Tuning an antibody against a VRR-NUC domain protein

The starting design is an antibody Fv, a pair of heavy and light variable domains, modelled on a strand, loop and helix near the C-terminus of a VRR-NUC domain-containing protein. Every structure and binding effect here is computed, not measured.

Target: MREAVVENKLRNATKQRGGIALKFTSPGLAGVPDRLIILPGEKYAFVEVKRPGGKTRPIQKIRHQQLRNLGCKVYILDHPDNITDILNEIQAV

Starting design: VH: EVQLVQSGAEVKKPGSSVKVSCKASGGDYTQPKYSWVRQAPGQGLEWMGGISTVLGTTNYAQKFQGRVTITADESTSTAYMELSSLRSEDTAVYYCARYPLQGPYAVSWGQGTLVTVSS VL: NFMLTQPHSVSESPGKTVTISCTRSSGNIGDDSVYWYQQRPGSAPTTVIYRNSNRPSGVPDRFSGSIDSSSNSASLTISGLKTEDEADYYCQSNDYSIRLAVFGGGTKLTVL

Modelled complex:
């Protein structure tokens, strides 16, 4: 299963909850997460999308930790079956 | 495979507190959630509460609200549950369960910790 | 707030198939992941099904999980029953609207 399939399912599931899954980029800073998920009620998190069995690269681990140290939430999504649990967790905050 | 090892059995007097630990080993960081579940003799599983390590938030069953505190230390991969104002009906086996939100998705259970509350 | 209802006990002969139900009282069974746990006498629970239908490594494929929207229930099906399958079985889901886990009352499986 390709990463694009996981990412498209995340985007669709986010839309079904009234949210948006923005593509997140930082041209001057490597390793940022792929998506910024925003759900109604100012519920948001960063999501790094991987193909099933995909691993987080070292630069991504550093960047994710930097974001977490600032109080941001960073999820790794590596299978479409886990989309529901991640979105439920973000929305319940 | 992630292994969960809990602290040893305890005998406590009514009115005291107990703190049970649950250390995870043998796996990578996988954004876990921890739950604490108890089982009184001859009874079913009763959820007490849990913690999301990504969100840093805790949730408790209404029955235990005000008596239970759940924490996690990501640097040591250890979750804790503290139950205060112990009563004889708190005698049970206390289990931790670990729910990863990233693969591998295996849900792990600790071996259980017997807490006996008696005079 | 919803409840999960399981039969108190079920029994079946070795080699046969048994299904244990887990009925959700309100809302939709498909809105929240369902887990199934096996607990043999004197032992800690172990997970046999996670997220509705997935088996952890080491769990035989004769264990299967499903959900059914029309009956608002989850099912654990065990085919080719073995005497070692005799245990208590619990379903669990989460009520994310109130951030609580919900356990079924458990089902005692006897293999005769």
């Amino acid at each position: 299963m390709r990463e694009a399939v996981v990412e498209n399912k995340l985007r669709n599931a986010t839309k079904q909850r009234g949210g948006i899954a923005l593509k997140f980029t930082s041209p001057g800073l490597a390793g940022v997460p792929d998506r910024l998920i925003i759900l109604p009620g100012e519920k948001y998190a960063f999501v790094e999308v991987k193909r099933p069995g995909g691993k987080t690269r070292p630069i991504q681990k550093i960047r994710h930790q930097q974001l977490r140290n600032l109080g941001c939430k960073v999820y790794i999504l590596d299978h479409p079956d886990n989309i529901t649990d991640i979105l439920n967790e973000i929305q319940a905050v | 495979e992630v292994q969960l090892v809990q602290s040893g059995a305890e005998v406590k007097k009514p009115g005291s507190s107990v703190k049970v630990s649950c250390k995870a080993s043998g796996g990578d960081y996988t954004q876990p959630k921890y739950s604490w579940v108890r089982q009184a003799p001859g009874q079913g599983l009763e959820w007490m509460g849990g913690i999301s390590t990504v969100l840093g938030t805790t949730n408790y069953a209404q029955k235990f609200q005000g008596r239970v505190t759940i924490t996690a230390d990501e640097s040591t991969s250890t979750a804790y549950m503290e139950l205060s104002s112990l009563r004889s009906e708190d005698t049970a086996v206390y289990y931790c369960a670990r729910y990863p939100l990233q693969g591998p998705y295996a849900v792990s259970w600790g071996q259980g910790t017997l807490v006996t509350v008696s005079s | 707030n919803f409840m999960l209802t399981q039969p108190h006990s079920v029994s079946e002969s070795p080699g046969k198939t048994v299904t244990i139900s887990c009925t959700r009282s309100s809302g939709n069974i498909g809105d929240d992941s369902v887990y199934w746990y096996q607990q043999r006498p004197g032992s800690a629970p172990t997970t046999v099904i996670y997220r509705n239908s997935n088996r952890p490594s080491g769990v035989p494929d004769r264990f299967s999980g499903s959900i059914d929207s029309s009956s608002n229930s989850a099912s654990l099906t065990i085919s080719g029953l073995k005497t070692e399958d005799e245990a208590d079985y619990y379903c669990q889901s989460n009520d994310y609207s109130i951030r609580l886990a919900v356990f079924g009352g458990g089902t005692k499986l006897t293999v005769l």

Numbering runs sequentially along each chain. Antibody residues are labelled heavy or light, and unlabelled residues belong to the target.

Heavy Gln31, Val54 and Leu55 lie along the target's strand from Lys73 to Ile76. The heavy CDR3 loop reaches across Tyr75, Asp78 and Asn82, while the light chain follows the helix from Asp81 to Ala92. Each round mutates the best design so far, called the reference.

Round 1. Q: Heavy Gln31 hydrogen-bonds to the Ile76 backbone, heavy Gln102 rests against Ile76, and light Ser97 has no stable contact. Are heavy Q31D, heavy Q102S and light S97R deleterious to binding? A: No, they are predicted to be neutral, and the reference stays. Heavy Asp31 trades the backbone bond for a salt bridge to Arg68, perhaps an even exchange. Heavy Ser102 still meets Ile76, and light Arg97 grazes Val93.

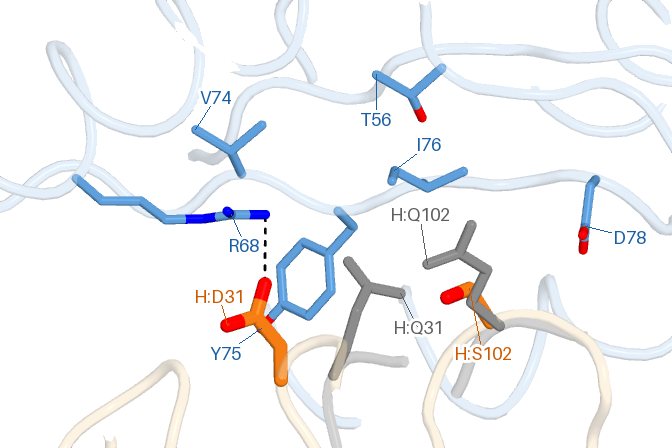
Heavy Q31D and Q102S near Arg68, Ile76 and Asp78, with old side chains gray, new ones orange and target residues blue. Dashes in these pictures mark polar contacts in a single prediction; some don't hold up in repeat predictions, and the text doesn't count them.

Round 2. Q: What do heavy Q31N and Q102S, replacing the same glutamines at Ile76, do to affinity? A: They leave predicted affinity about unchanged and are not kept. Heavy Asn31 preserves the backbone bond and leans on Tyr75, as a similar amide plausibly can. Heavy Ser102 only brushes Asp78 and Asn82.

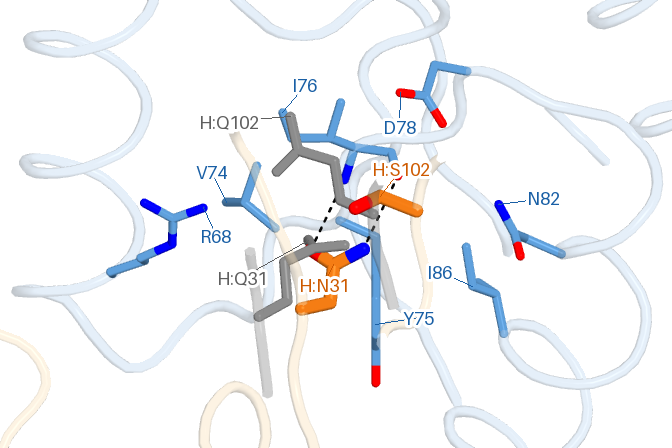
Heavy Q31N and Q102S beside Tyr75, Ile76, Asp78 and Asn82.

Round 3. Q: Heavy Gly103 hydrogen-bonds through its backbone to Asp78, and light Arg99 lies against Ala92, bonding to its backbone. Are heavy G103N and light R99F enhancing, neutral or detrimental? A: Strongly detrimental, by prediction. No reliable pose emerges, so contacts cannot show which mutation is responsible.

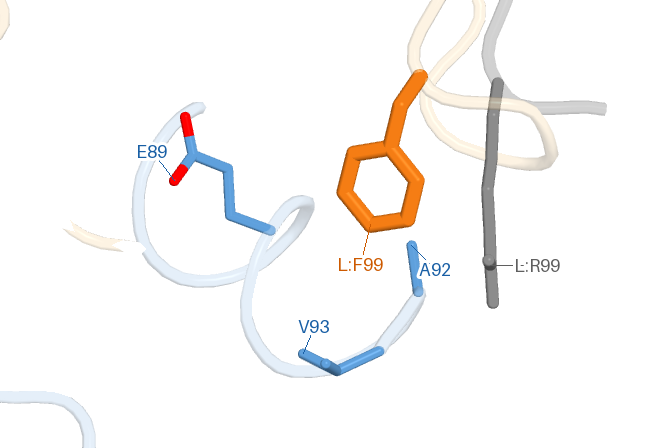
Light R99F near Glu89, Ala92 and Val93.

Round 4. Q: Heavy Tyr29 has no lasting contact, and heavy Gln102 touches Ile76. Do heavy Y29D and Q102R undermine what the reference does well? A: No, they build on it with a large predicted gain, and both enter the reference. Heavy Arg102 keeps Ile76, hydrogen-bonds to the Gly54 backbone and forms a salt bridge with Asp78. Its length and charge appear to suit this acidic loop. Heavy Asp29 stays off the target, though an indirect contribution is possible.

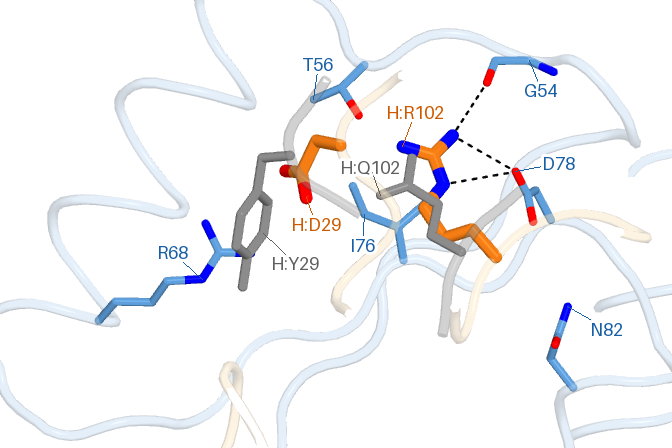
Heavy Q102R and Y29D with Gly54, Arg68, Ile76 and Asp78.

Round 5. Q: Heavy Gln31 now contacts Tyr75 and Ile76, while heavy Arg102 spans Gly54, Ile76 and Asp78. Do heavy Q31N and R102E leave binding unchanged? A: No, predicted binding drops sharply. There is no trustworthy pose to inspect, but repulsion between glutamate and Asp78 is a reasonable guess.

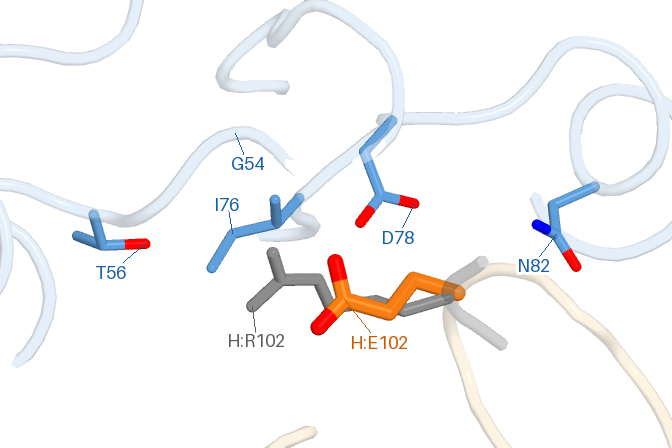
Heavy R102E, laid onto the earlier design's pose, near Gly54, Ile76 and Asp78.

Round 6. Q: Starting from those same strand and loop contacts, would heavy Q31N and R102Y be a step backward? A: Yes, modelled binding worsens greatly. The antibody's placement is again uncertain, leaving the cause unresolved.

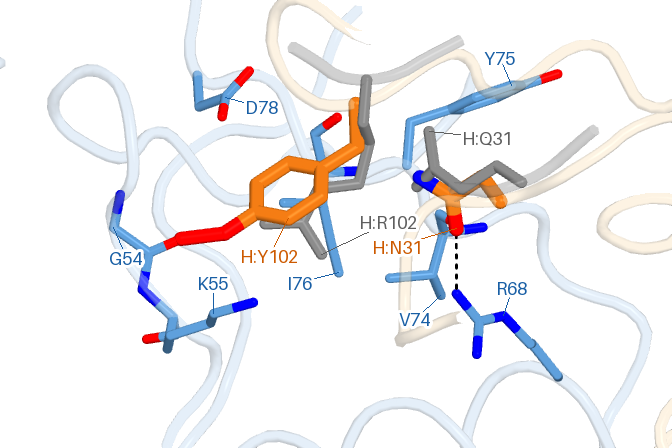
Heavy R102Y and Q31N near Gly54, Tyr75, Ile76 and Asp78.

Round 7. Q: Light Tyr35 skims Asp85, and light Asn54 skims Asp81. Are light Y35F and N54L deleterious? A: No, the predicted effect is neutral, and neither is kept. Light Phe35 loses touch with the target, while light Leu54 settles against Asp81. The original contacts were probably too faint to matter much.

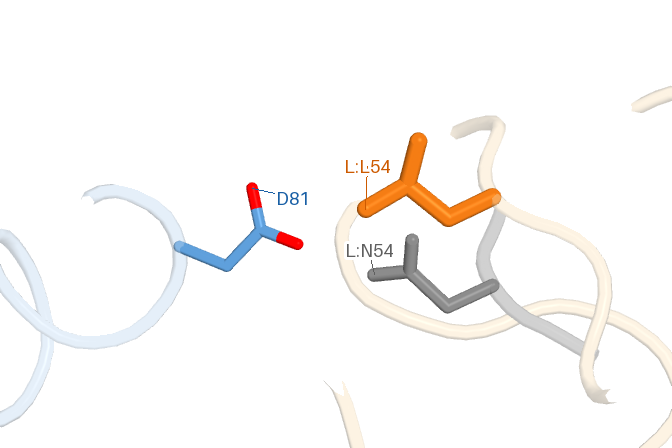
Light N54L beside Asp81.

Round 8. Q: Heavy Arg102 pairs with Asp78, and light Ser33 hydrogen-bonds to Asp85. What do heavy R102K and light S33E do to affinity? A: They lower predicted affinity steeply, leaving no dependable pose. Lysine retains the positive charge, so placing glutamate beside Asp85 is a natural suspect, but the two effects cannot be separated.

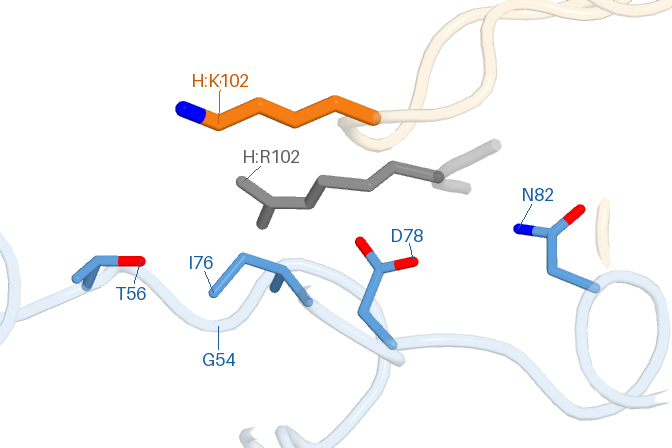
Heavy R102K near Gly54, Ile76 and Asp78.

Round 9. Q: Heavy Leu101 sits against Tyr75 and Asp85, and light Tyr96 against Asn88. How should heavy L101F with light Y96F be classified: enhancing, neutral or detrimental? A: Detrimental, in the prediction. Light Phe96 keeps Asn88, and heavy Phe101 adds Asn82, Ile86 and Glu89. However, heavy Gly103 loses its backbone bonds to Asp78 and Asn82, and heavy Pro104 leaves His79. The bulkier ring may displace the loop.

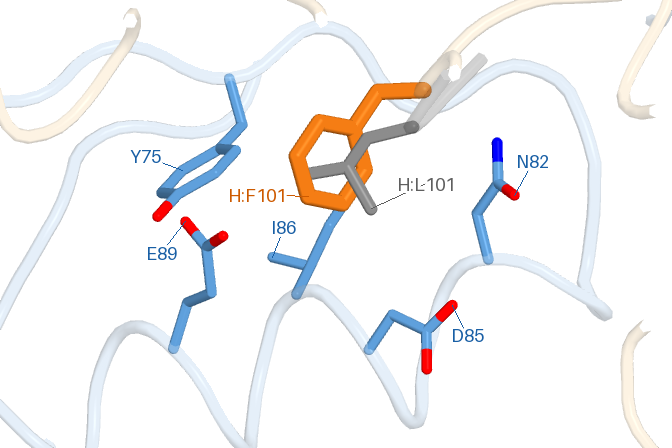
Heavy L101F among Tyr75, Asn82, Asp85, Ile86 and Glu89.

Round 10. Q: Heavy Gly103 bonds to Asp78 and Asn82, while light Asp31 grazes Thr84 and Asn88. Do heavy G103D and light D31Y undermine the reference? A: Yes, predicted binding suffers badly. Light Tyr31 remains peripheral, but heavy Asp103 loses the backbone bonds and scarcely reaches Asp78. Crowding and like-charge repulsion could both contribute.

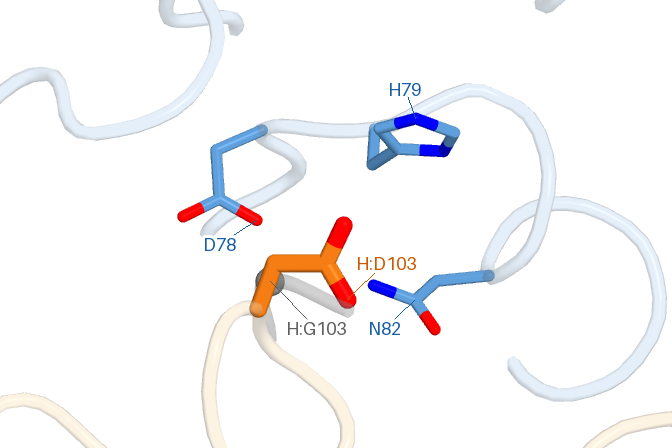
Heavy G103D near Asp78, His79 and Asn82.

Round 11. Q: Heavy Arg102 engages Gly54, Ile76 and Asp78, whereas light Ser97 has no regular partner. Do heavy R102S and light S97R leave binding unchanged? A: Yes, predicted binding is about the same, and the reference stands. Heavy Ser102 merely brushes Asp78 and Asn82, and light Arg97 brushes Ala92. The salt bridge thus seems dispensable here. New backbone bonds, from heavy Leu101 to Asn82 and light Asp31 to Asn88, may compensate.

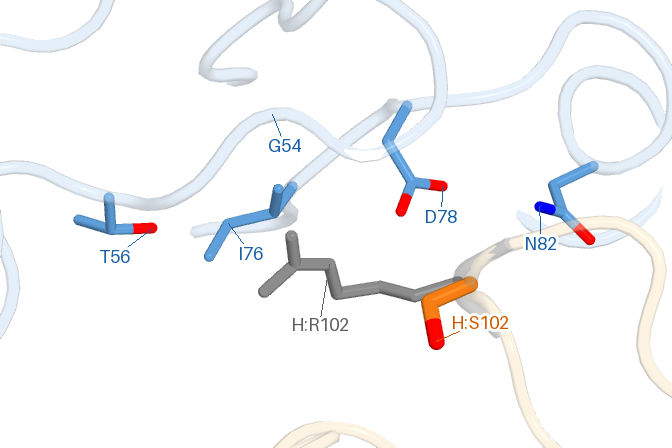
Heavy R102S near Gly54, Ile76, Asp78 and Asn82.

Round 12. Q: Light Ser33 hydrogen-bonds to Asp85, and light Ser97 remains unengaged. Would light S33W and S97R be a step backward? A: No, they are a predicted step forward, giving a new reference. Light Trp33 also bonds to Asp85, as its ring NH allows, while light Arg97 finds no stable partner. Heavy Val54 gains Lys73, but hydrogen bonds vanish elsewhere, so the contacts do not clearly explain the gain.

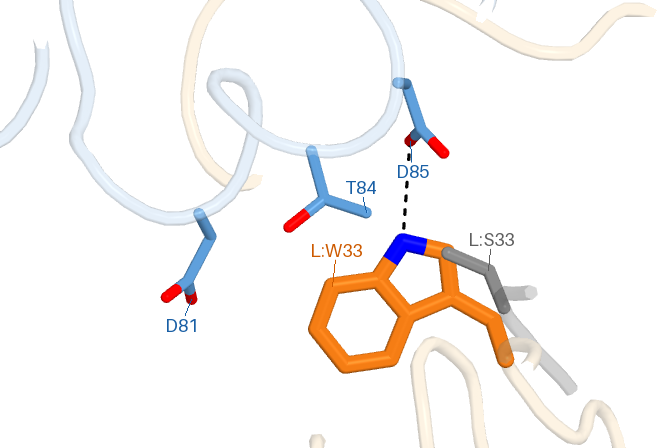
Light S33W beside Asp81, Thr84 and Asp85.

Round 13. Q: Light Trp33 bonds to Asp85, while heavy Thr58 and light Asn94 make no sustained contact. Are heavy T58A, light W33S and light N94S deleterious? A: No, they are predicted to be advantageous, and all three carry forward. Light Ser33 keeps the Asp85 bond, and the other two stay off the target. Heavy Leu101 gains Ile86, light Asp31 bonds to Asn88, and light Arg51 bonds to the Asp81 backbone, suggesting a subtle resettling of the loops.

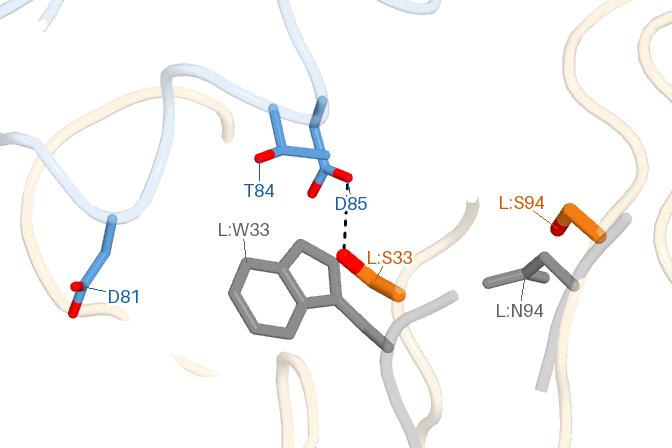
Light W33S and N94S with Asp81, Thr84 and Asp85.

Round 14. Q: Heavy Leu55 touches Lys73, Glu89 and Val93, heavy Arg102 pairs with Asp78, and light Tyr96 covers Asn88 and Gln91. What do heavy L55F, heavy R102Y and light Y96L do to affinity? A: They greatly lower computed affinity. Heavy Phe55 adds Tyr75 and Ile90, but heavy Tyr102 cannot form the salt bridge and light Leu96 misses Gln91. Heavy Leu101 also leaves Tyr75, and light Ser33 releases Asp85. Together, these losses probably outweigh the extra packing.

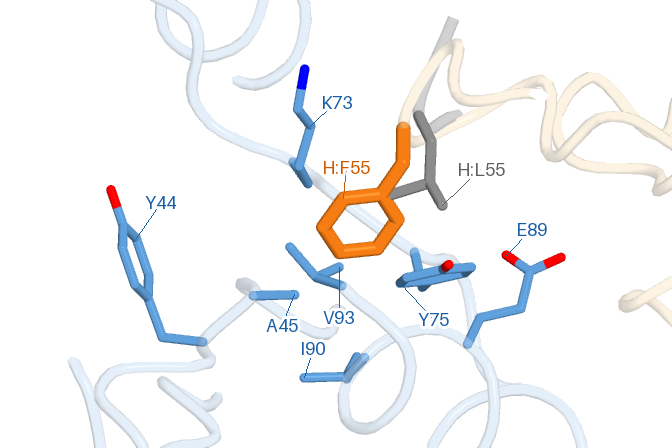
Heavy L55F among Lys73, Tyr75, Glu89, Ile90 and Val93.

Round 15. Q: Heavy Gln31 holds Tyr75 and Ile76, and heavy Arg102 holds Gly54, Ile76 and Asp78. Are heavy Q31N and R102Q enhancing, neutral or detrimental? A: They are predicted to be highly detrimental. Heavy Asn31 only skims the strand, heavy Gln102 retains just Ile76, and heavy Gly103 loses its Asn82 bond. Loosening the strand and loop together may be the cause.

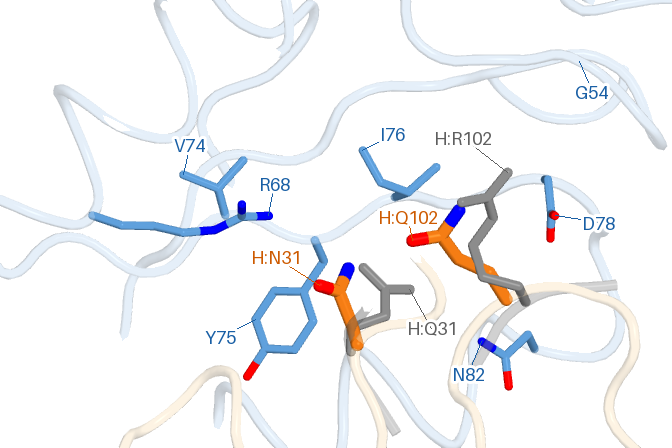
Heavy R102Q and Q31N near Gly54, Tyr75, Ile76 and Asp78.

Round 16. Q: Heavy Gly103 bonds to Asp78 and Asn82, light Asp32 grazes Asn88, and light Asn54 grazes Asp81. Do heavy G103R, light D32G and light N54R undermine the reference? A: Yes, the predicted loss is large. Light Arg54 gains a salt bridge to Asp81, but light Gly32 loses contact and heavy Arg103 forfeits the backbone bonds. The loop may simply lack room for a side chain there.

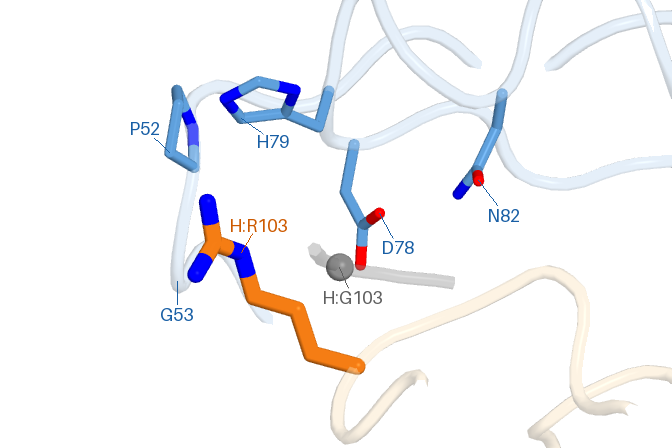
Heavy G103R near Pro52, Gly53, Asp78 and His79.

The best design comes from round 13 and is predicted to bind far better than the start, with a confidently modelled interface. It carries heavy Y29D, T58A and Q102R, plus light N94S and S97R.

Final design: VH: EVQLVQSGAEVKKPGSSVKVSCKASGGDDTQPKYSWVRQAPGQGLEWMGGISTVLGTANYAQKFQGRVTITADESTSTAYMELSSLRSEDTAVYYCARYPLRGPYAVSWGQGTLVTVSS VL: NFMLTQPHSVSESPGKTVTISCTRSSGNIGDDSVYWYQQRPGSAPTTVIYRNSNRPSGVPDRFSGSIDSSSNSASLTISGLKTEDEADYYCQSSDYRIRLAVFGGGTKLTVL

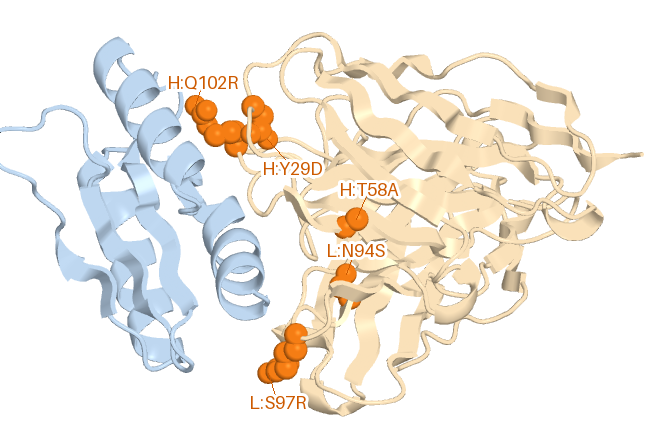
The final complex, with the target pale blue, the antibody pale orange and side chains that differ from the start as orange spheres.

What does this target want? The predictions favor a heavy CDR3 fitted closely around Asp78 and Asn82. That means heavy Leu101 against Tyr75 and Ile86, a long, positive heavy Arg102 reaching Gly54 and Asp78, and heavy Gly103 offering its backbone. Serine at heavy 102 keeps pace alongside light S97R, so arginine is not the only option.

Along the strand, the favored design uses the amide of heavy Gln31 and the compact hydrophobic side chains of heavy Val54 and Leu55. Along the acidic helix, it supplies hydrogen-bond donors: heavy Ser52 for Glu89, light Ser33 for Asp85 (tryptophan also serves), and positively charged light Arg51 for Asp81, Asn82 and Asp85. Light Tyr96 and Arg99 cover the helix's far end.

Because the mutations come in groups, the warnings are inferences. The predictions disfavor replacing heavy Gly103, whether with a neutral, acidic or basic side chain, and placing acids opposite Asp78 or Asp85. They also lean against aromatic rings at heavy 55, 101 or 102, which accompany the loss of polar contacts.